# Editing a minibinder against thiopurine S-methyltransferase

A tryptophan on a helix near the target's N terminus stands out in this site, because both helices of the starting 66-residue minibinder rest against it. The target is thiopurine S-methyltransferase from Methylococcus capsulatus. No experiment stands behind these structures or binding outcomes; all are computed predictions.

Target sequence: MDPDFWHERWRQKQTGFHQTQVNPLLETFWPRCVGPARPRVFVPLCGKSLDMVWLRNRGHSVLGNELSPIAVDEFFRENGLSAVTTPLGNGFVRAESGDISLLCGNYFDLTPDLIGKVGAIYDRAALVAMPPEMQGRYAEQVFRLLPETPPMLLITLEYDAEEMSGPPFPVPEEAVVRLFGPAYRIELLSARDALEGNPQLRAKGLSRLTEKAYWLRAQASA

Starting binder: MSEEEEELDEEWQKSYKEFLEEYREEKREAKERGEKEDSEEQRKIEAKYLFEVLFFMRNFFGFLFG

Backbone model:
């Protein structure tokens, strides 16, 4: 199937009405994950997420990674930010406005020197985009990029895989433990119903959709 | 869900199933050629897949990922 065909069809069907709100789990639980510190926050596969603006407004500098240059351009334009772009090596372009920087390129091509010092991670819409066989590589890349294991707020989805195929893919608690447990202590902070906001999924037969928030923090010595 | 929206969603699900199978086939073929899992070719295959998946998720599940 030609991807450009589906991109154009979806763009034509998009009415321009978007829900543009910060994720409530981020708002509620981020302070607990980072405490009073205001480190630089890494947001992988960030898209145009308003969560980055929220993080910046709380005093963080934000480093996002995004694959689509169109999404990067739209993020800055839609938020009234003027970005300076700098071509980097390895296929990356950095777009930066004040305390928000986006590295445009393939998440799996990132290196520790491109990322620099990061003191926290916010993972929403990244892990759940990946089929199970790719999720392991995602987690391994986190460990490679950030061996100091900064705290992470991880947002996942759970649903009955017999009722729907991804994407987004379900990431059950045992998968979170398997993927991140080697380096992280994992605490479930919250689980909330996400099906009420997605009636089209209920109509297609999905009976449950649960959004969960996890606090991941460096393991003490084993 | 309107009849037009339901029909488009069904076409997308068929196309996505084919696209996921193409991704998995490309990964299998790369492994058969002896490519390491983190090779440049493998990462390009992954990026191609992720570009499409993220576009779909952001446009279809905007309430979750907007």
């Amino acid at each position: 199937m030609d991807p450009d065909f589906w991109h154009e069809r979806w763009r034509q069907k998009q009415t321009g009405f978007h829900q543009t709100q910060v994720n409530p789990l981020l708002e509620t639980f981020w302070p607990r994950c980072v405490g009073p510190a205001r480190p630089r926050v890494f947001v992988p596969l960030c898209g145009k997420s308003l969560d980055m603006v929220w993080l910046r407004n709380r005093g963080h500098s934000v480093l996002g990674n995004e694959l689509s240059p169109i999404a990067v351009d739209e993020f800055f334009r839609e938020n009234g930010l003027s970005a300076v772009t700098t071509p980097l090596g390895n296929g990356f372009v950095r777009a930066e406005s004040g305390d928000i920087s986006l590295l445009c390129g393939n998440y799996f091509d990132l290196t520790p020197d491109l990322i620099g010092k990061v003191g926290a991670i916010y993972d929403r819409a990244a892990l759940v985009a990946m089929p199970p066989e790719m999720q392991g590589r995602y987690a391994e890349q986190v460990f490679r990029l950030l061996p100091e294991t900064p705290p992470m707020l991880l947002i996942t989805l759970e649903y009955d895989a017999e009722e729907m195929s991804g994407p987004p893919f379900p990431v059950p608690e045992e998968a979170v433990v398997r993927l991140f447990g080697p380096a992280y202590r994992i605490e479930l902070l919250s689980a909330r119903d996400a099906l009420e906001g997605n009636p089209q999924l209920r109509a297609k037969g999905l009976s449950r959709l649960t959004e969960k928030a996890y606090w991941l923090r460096a393991q003490a010595s084993a | 869900m309107s009849e037009e929206e339901e029909e488009l969603d069904e076409e997308w699900q068929k196309s996505y199933k084919e696209f996921l199978e193409e991704y998995r086939e490309e990964k299998r073929e790369a492994k058969e050629r002896g490519e390491k899992e983190d090779s440049e070719e493998q990462r390009k295959i992954e990026a191609k897949y992720l570009f499409e998946v993220l576009f779909f998720m952001r446009n279809f599940f905007g309430f979750l990922f907007g």

That tryptophan is target W10. Target residues are marked as such, and all others belong to the binder. Each mutant is built on and compared with the template, the best design so far.

Mutant 1. E11 lies against target W6, and V53 against target A129 and P167. Should we expect E11L/V53I to boost binding? Result: No, expect a decline; the template stays. L11 meets target M1 instead, while I53 adds target P131 and F169. Lost packing of the first helix on target W6 and W10 may outweigh that gain, though neither edit is tested alone.

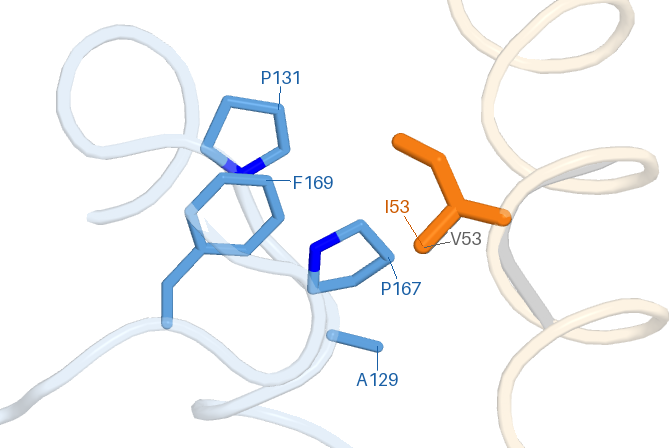
V53I, with the old side chain gray, the new one orange, and target A129, P131, P167 and F169 blue. Only one of the repeated predictions is pictured each time, with dashes for its possible hydrogen bonds; the discussion ignores those that don't recur across predictions.

Mutant 2. Y16 touches target P167, Y23 touches target M134, and F65 in the tail grazes target R124. Would Y16L/Y23M/F65W bind better or worse than the template? Result: Slightly worse, by prediction, so it is set aside. W65 reaches target A194, N198 and E211, hydrogen-bonding to the last. L16 keeps its partner, but M23 scarcely does. The binder shifts and D9 loses its salt bridge to target K204, which may offset the tail's gains.

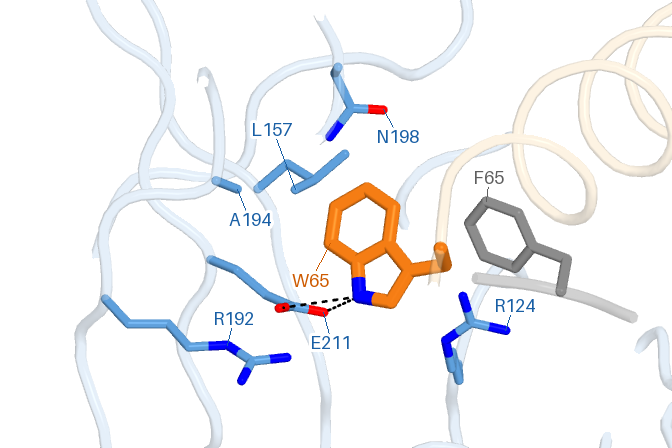
F65W among target R124, A194, N198 and E211, with the old binder laid onto the new pose.

Mutant 3. On the second helix, A47 meets target L67 and N106, and L50 meets target F108, M130 and M134. In the tail, L64 makes a backbone hydrogen bond to target R124. What does A47H/L50M/L64D do to binding? Result: It greatly weakens predicted binding and is discarded. H47 hydrogen-bonds to target N106, M50 adds target L45, and D64 forms a salt bridge with target R124, yet the binder moves and sheds first-helix contacts. Histidine may be too bulky here, but any of the edits could be responsible.

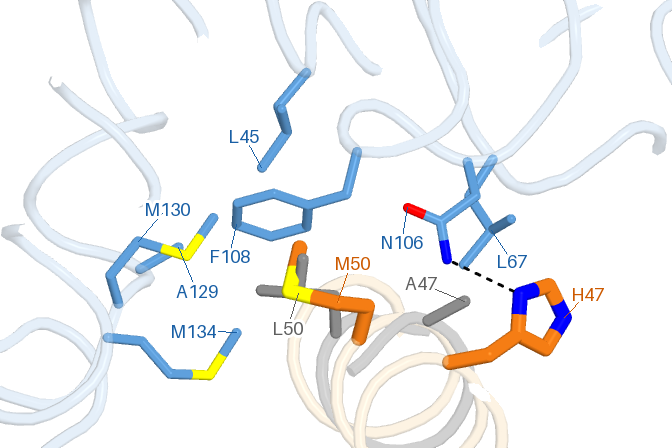
L50M and A47H beside target L45, L67, N106, F108, M130 and M134.

Mutant 4. F51 on the second helix rests on target H7, L67 and S68, while G62 in the tail has no steady partner. Does binding get worse or better with F51K/G62P? Result: Slightly better, most likely, and this becomes the template. K51 forms a salt bridge with target D4, P62 touches target H18, and N59 gains a hydrogen bond to target W10. The charge pair, a tail stiffened by proline, or both could help.

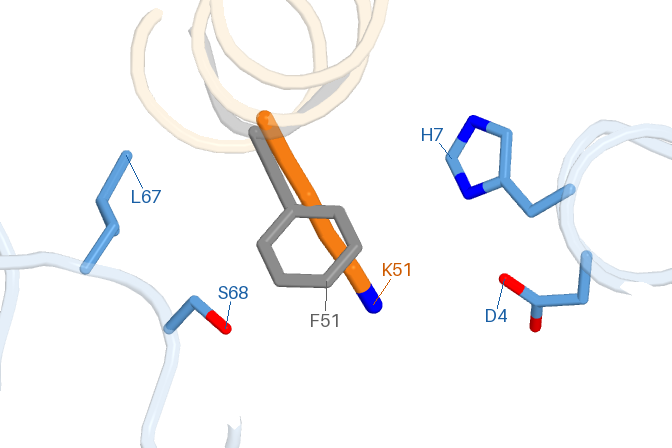
F51K with target D4, H7, L67 and S68.

Mutant 5. W12 touches target W6. In the tail, F61 meets target P168, Q200 and L201, and F63 meets target G197. Should we expect W12F/F61W/F63L to boost binding? Result: No, expect no change; the template stands. F12 spans target W6 and W10, W61 trades target Q200 for M164, and L63 moves to target F17. These hydrophobic swaps seem to rearrange the packing without improving it.

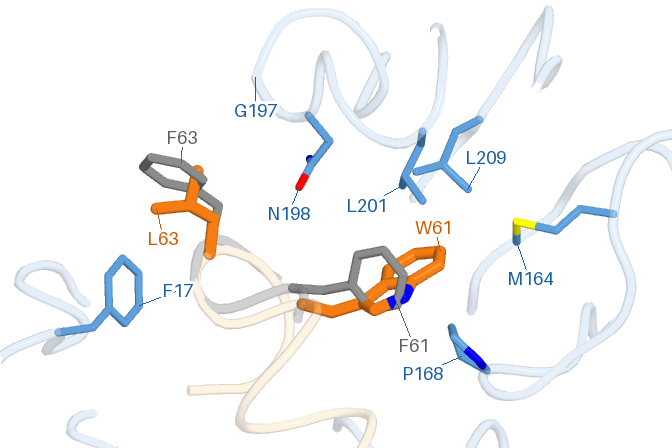
F61W and F63L near target F17, M164, P168, G197 and L201.

Mutant 6. The binder's M1 touches target Q200, and M57 on the second helix covers target A129, P167 and P168. Would M1N/M57D bind better or worse than the template? Result: Worse, as modelled, so both edits are dropped. N1 finds no lasting contact, D57 keeps only target A129, and the pose shifts. Placing an unpaired charge on a nonpolar patch is a plausible cost, although M1N may contribute.

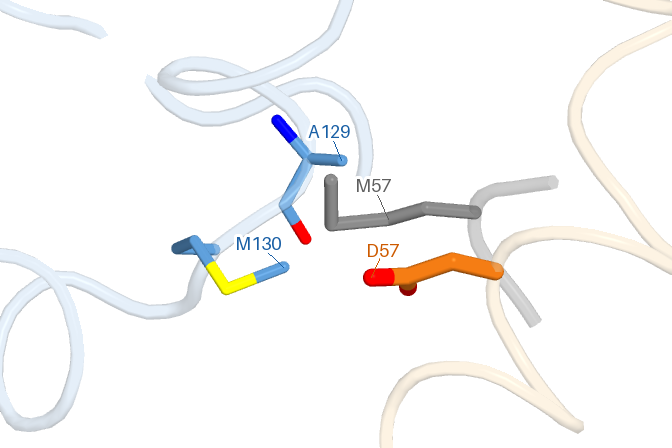
M57D near target A129 and M130, with the old binder superposed on the new pose.

Mutant 7. S15 on the first helix grazes target M1, A47 meets target L67 and N106, and F63 rests on target G197. What does S15A/A47G/F63Q do to binding? Result: It slightly strengthens predicted binding, and all three edits carry forward. A15 settles against target W6, and G66 gains a backbone hydrogen bond to target R124. G47 and Q63 make only glancing contacts. The new packing or reduced crowding may explain the gain, but the edits cannot be credited separately.

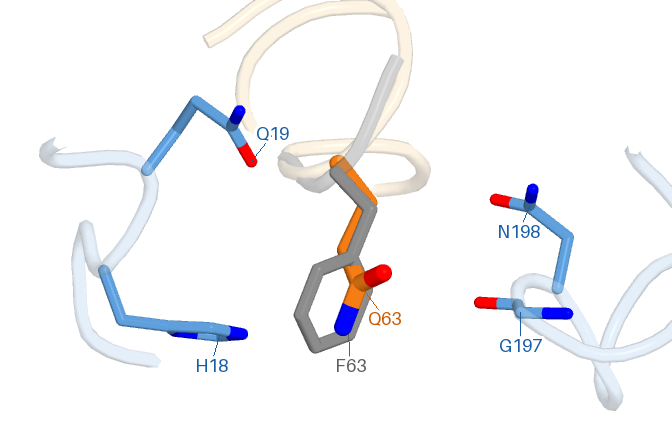
F63Q with target H18, Q19, G197 and N198.

Mutant 8. W12 on the first helix leans on target W6. Does binding get worse or better with W12F alone? Result: Most likely neither, so W12 stays. F12 again touches target W6 and W10, while F60 loses contact with the latter. Either aromatic ring appears adequate, consistent with mutant 5.

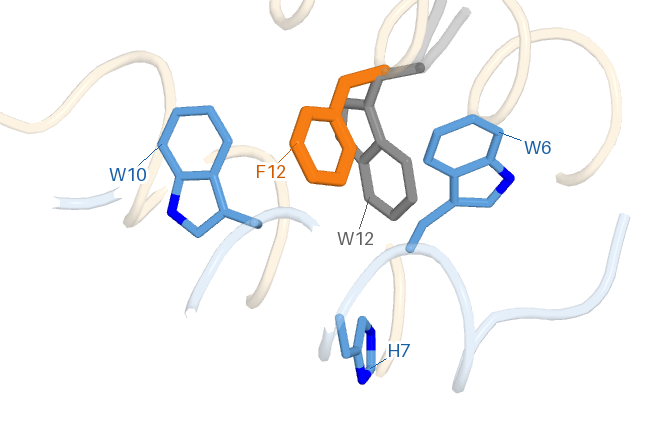
W12F beside target W6, H7 and W10.

Mutant 9. Y16 on the first helix lies against target P167, in a loop. Should we expect Y16K to boost binding? Result: Yes, a slight boost is predicted, and K16 joins the template. It hydrogen-bonds to target S165, while D9 pairs with target K204 and L20 reaches target F169. A flexible hydrogen-bond donor probably suits this loop, offering something the leucine in mutant 2 cannot.

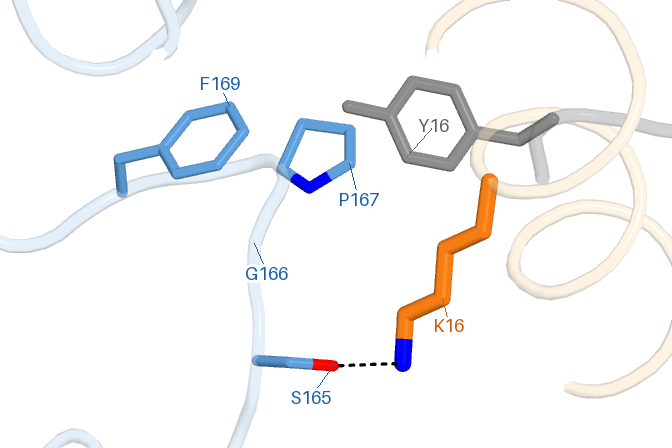
Y16K with target S165, G166, P167 and F169.

Mutant 10. N59, near the end of the second helix, brushes target Q14 and F17. Would N59V bind better or worse than the template? Result: Neither; it is predicted to be about the same and is not kept. V59 nestles against target W10, K13 and Q14. Packing lost elsewhere, including V53 on target A129, may cancel the benefit.

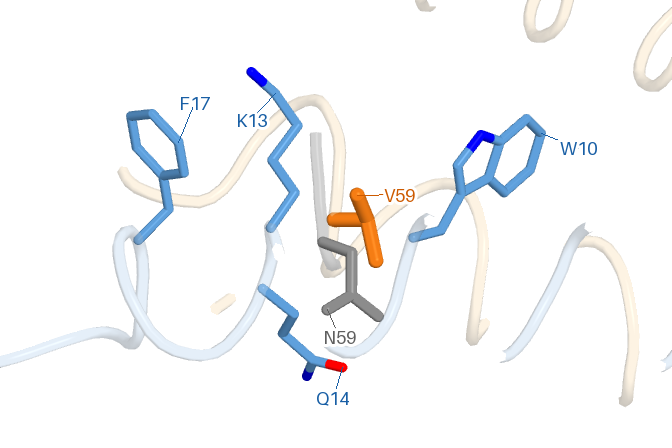
N59V among target W10, K13, Q14 and F17.

Mutant 11. R24 on the first helix forms a salt bridge with target E133, and Q63 skims target G197 and N198. What does R24W/Q63Y do to binding? Result: Nothing notable; computed binding holds steady, as does the template. W24 lies on target P131 and E133, while Y63 hydrogen-bonds to target R192 and makes a backbone hydrogen bond with target R124. These gains may merely repay the loss of the salt bridge and of L20's packing.

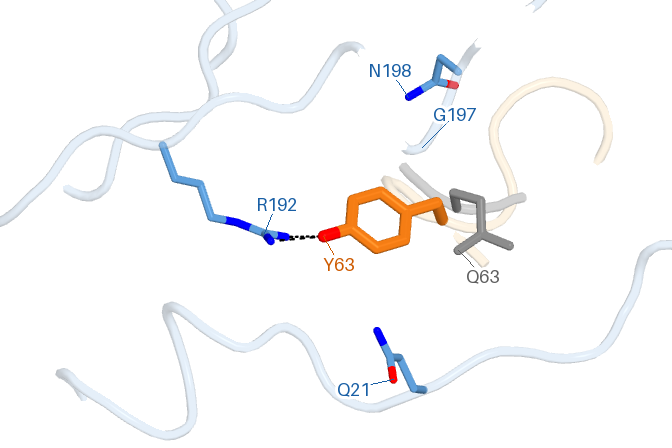
Q63Y near target Q21, R192, G197 and N198.

Mutant 12. E7 on the first helix lightly touches target W10 and K13, and N59 still brushes target Q14 and F17. Does binding get worse or better with E7Q/N59Y? Result: Neither, by prediction, and the template is unchanged. Q7 grazes target R9. Y59 rests on target W10, Q14 and F17, hydrogen-bonding to the glutamine, but F55 loses target W10. As with valine, extra contact at position 59 seems to bring no net benefit.

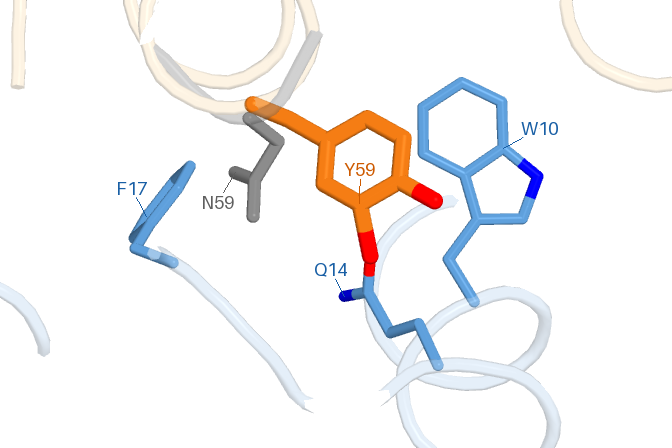
N59Y beside target W10, Q14 and F17.

Mutant 13. R43 on the second helix touches target F108, forms a salt bridge with target D109 and makes a backbone hydrogen bond to target N106. Should we expect R43Y to boost binding? Result: No, expect a decline; R43 stays. Y43 retains the packing and hydrogen bond and adds target R137, but a neutral ring cannot form the salt bridge. That loss probably matters, along with reduced packing by L50 and L54.

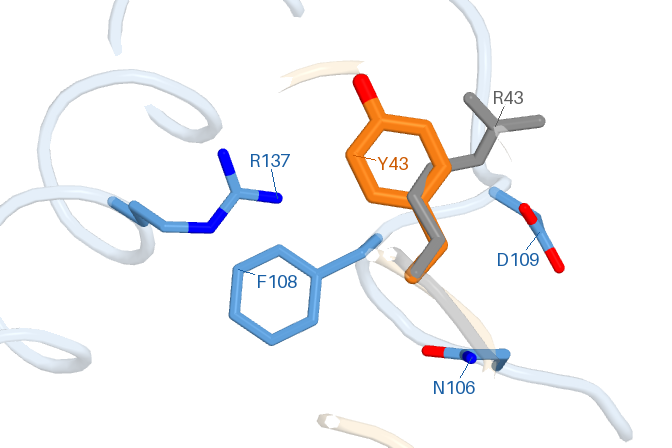
R43Y with target N106, F108, D109 and R137.

Mutant 14. E5 on the first helix has no steady partner, and F61 lies against target Q200 and L201. Would E5Q/F61L bind better or worse than the template? Result: Slightly better, as modelled, and both edits are kept. L61 holds those contacts and adds target P168, so leucine may fit more comfortably. Q5 also lacks a steady partner, and its contacts cannot explain any share it has in the gain.

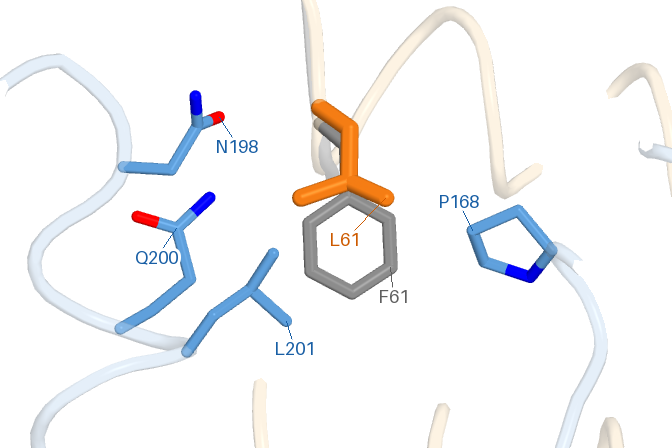
F61L among target P168, N198, Q200 and L201.

The best design overall is mutant 14, carrying E5Q/S15A/Y16K/A47G/F51K/F61L/G62P/F63Q. Four slight gains add up to predicted binding far better than that of the start, with a confidently modelled interface.

Final binder: MSEEQEELDEEWQKAKKEFLEEYREEKREAKERGEKEDSEEQRKIEGKYLKEVLFFMRNFLPQLFG

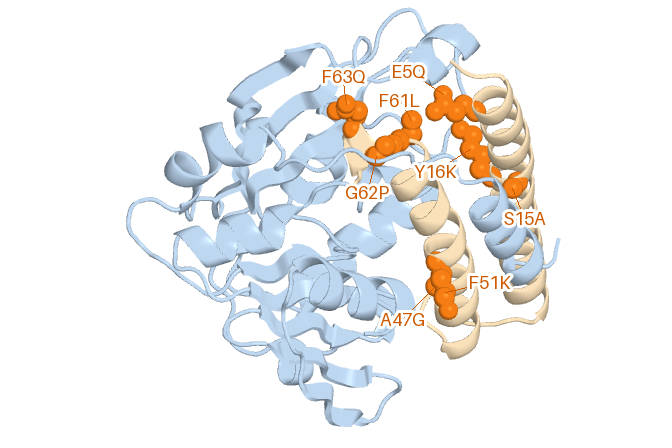
The whole final complex, with the target pale blue, the binder pale orange, and side chains that differ from the start as orange spheres.

The predictions favor a hydrophobic face on the second helix: L50 on target F108, M130 and M134, L54 on target L45 and A129, and M57 on target A129 and P168. L8, W12, F55 and F60 surround target W10. Charged side chains complete the interface, with R43 paired to target D109, E46 to target R137 and R58 to target E66. Of these pairs only the first is tested; the others rest on modelled contacts.

Lysine is modestly favored at position 16, beside the backbone of target S165 and P167. Small residues at 15 and 47, lysine at 51, and leucine, proline and glutamine at 61 to 63 are favored too, though only as parts of combined edits. Position 12 accepts either aromatic tried, and 59 tolerates varied side chains. The predictions argue against trading R43's charge for a ring. Less certainly, because other edits accompany them, they discourage bulk at 47, aspartate at 57 or 64, and changes that loosen the first helix from target W6 and W10.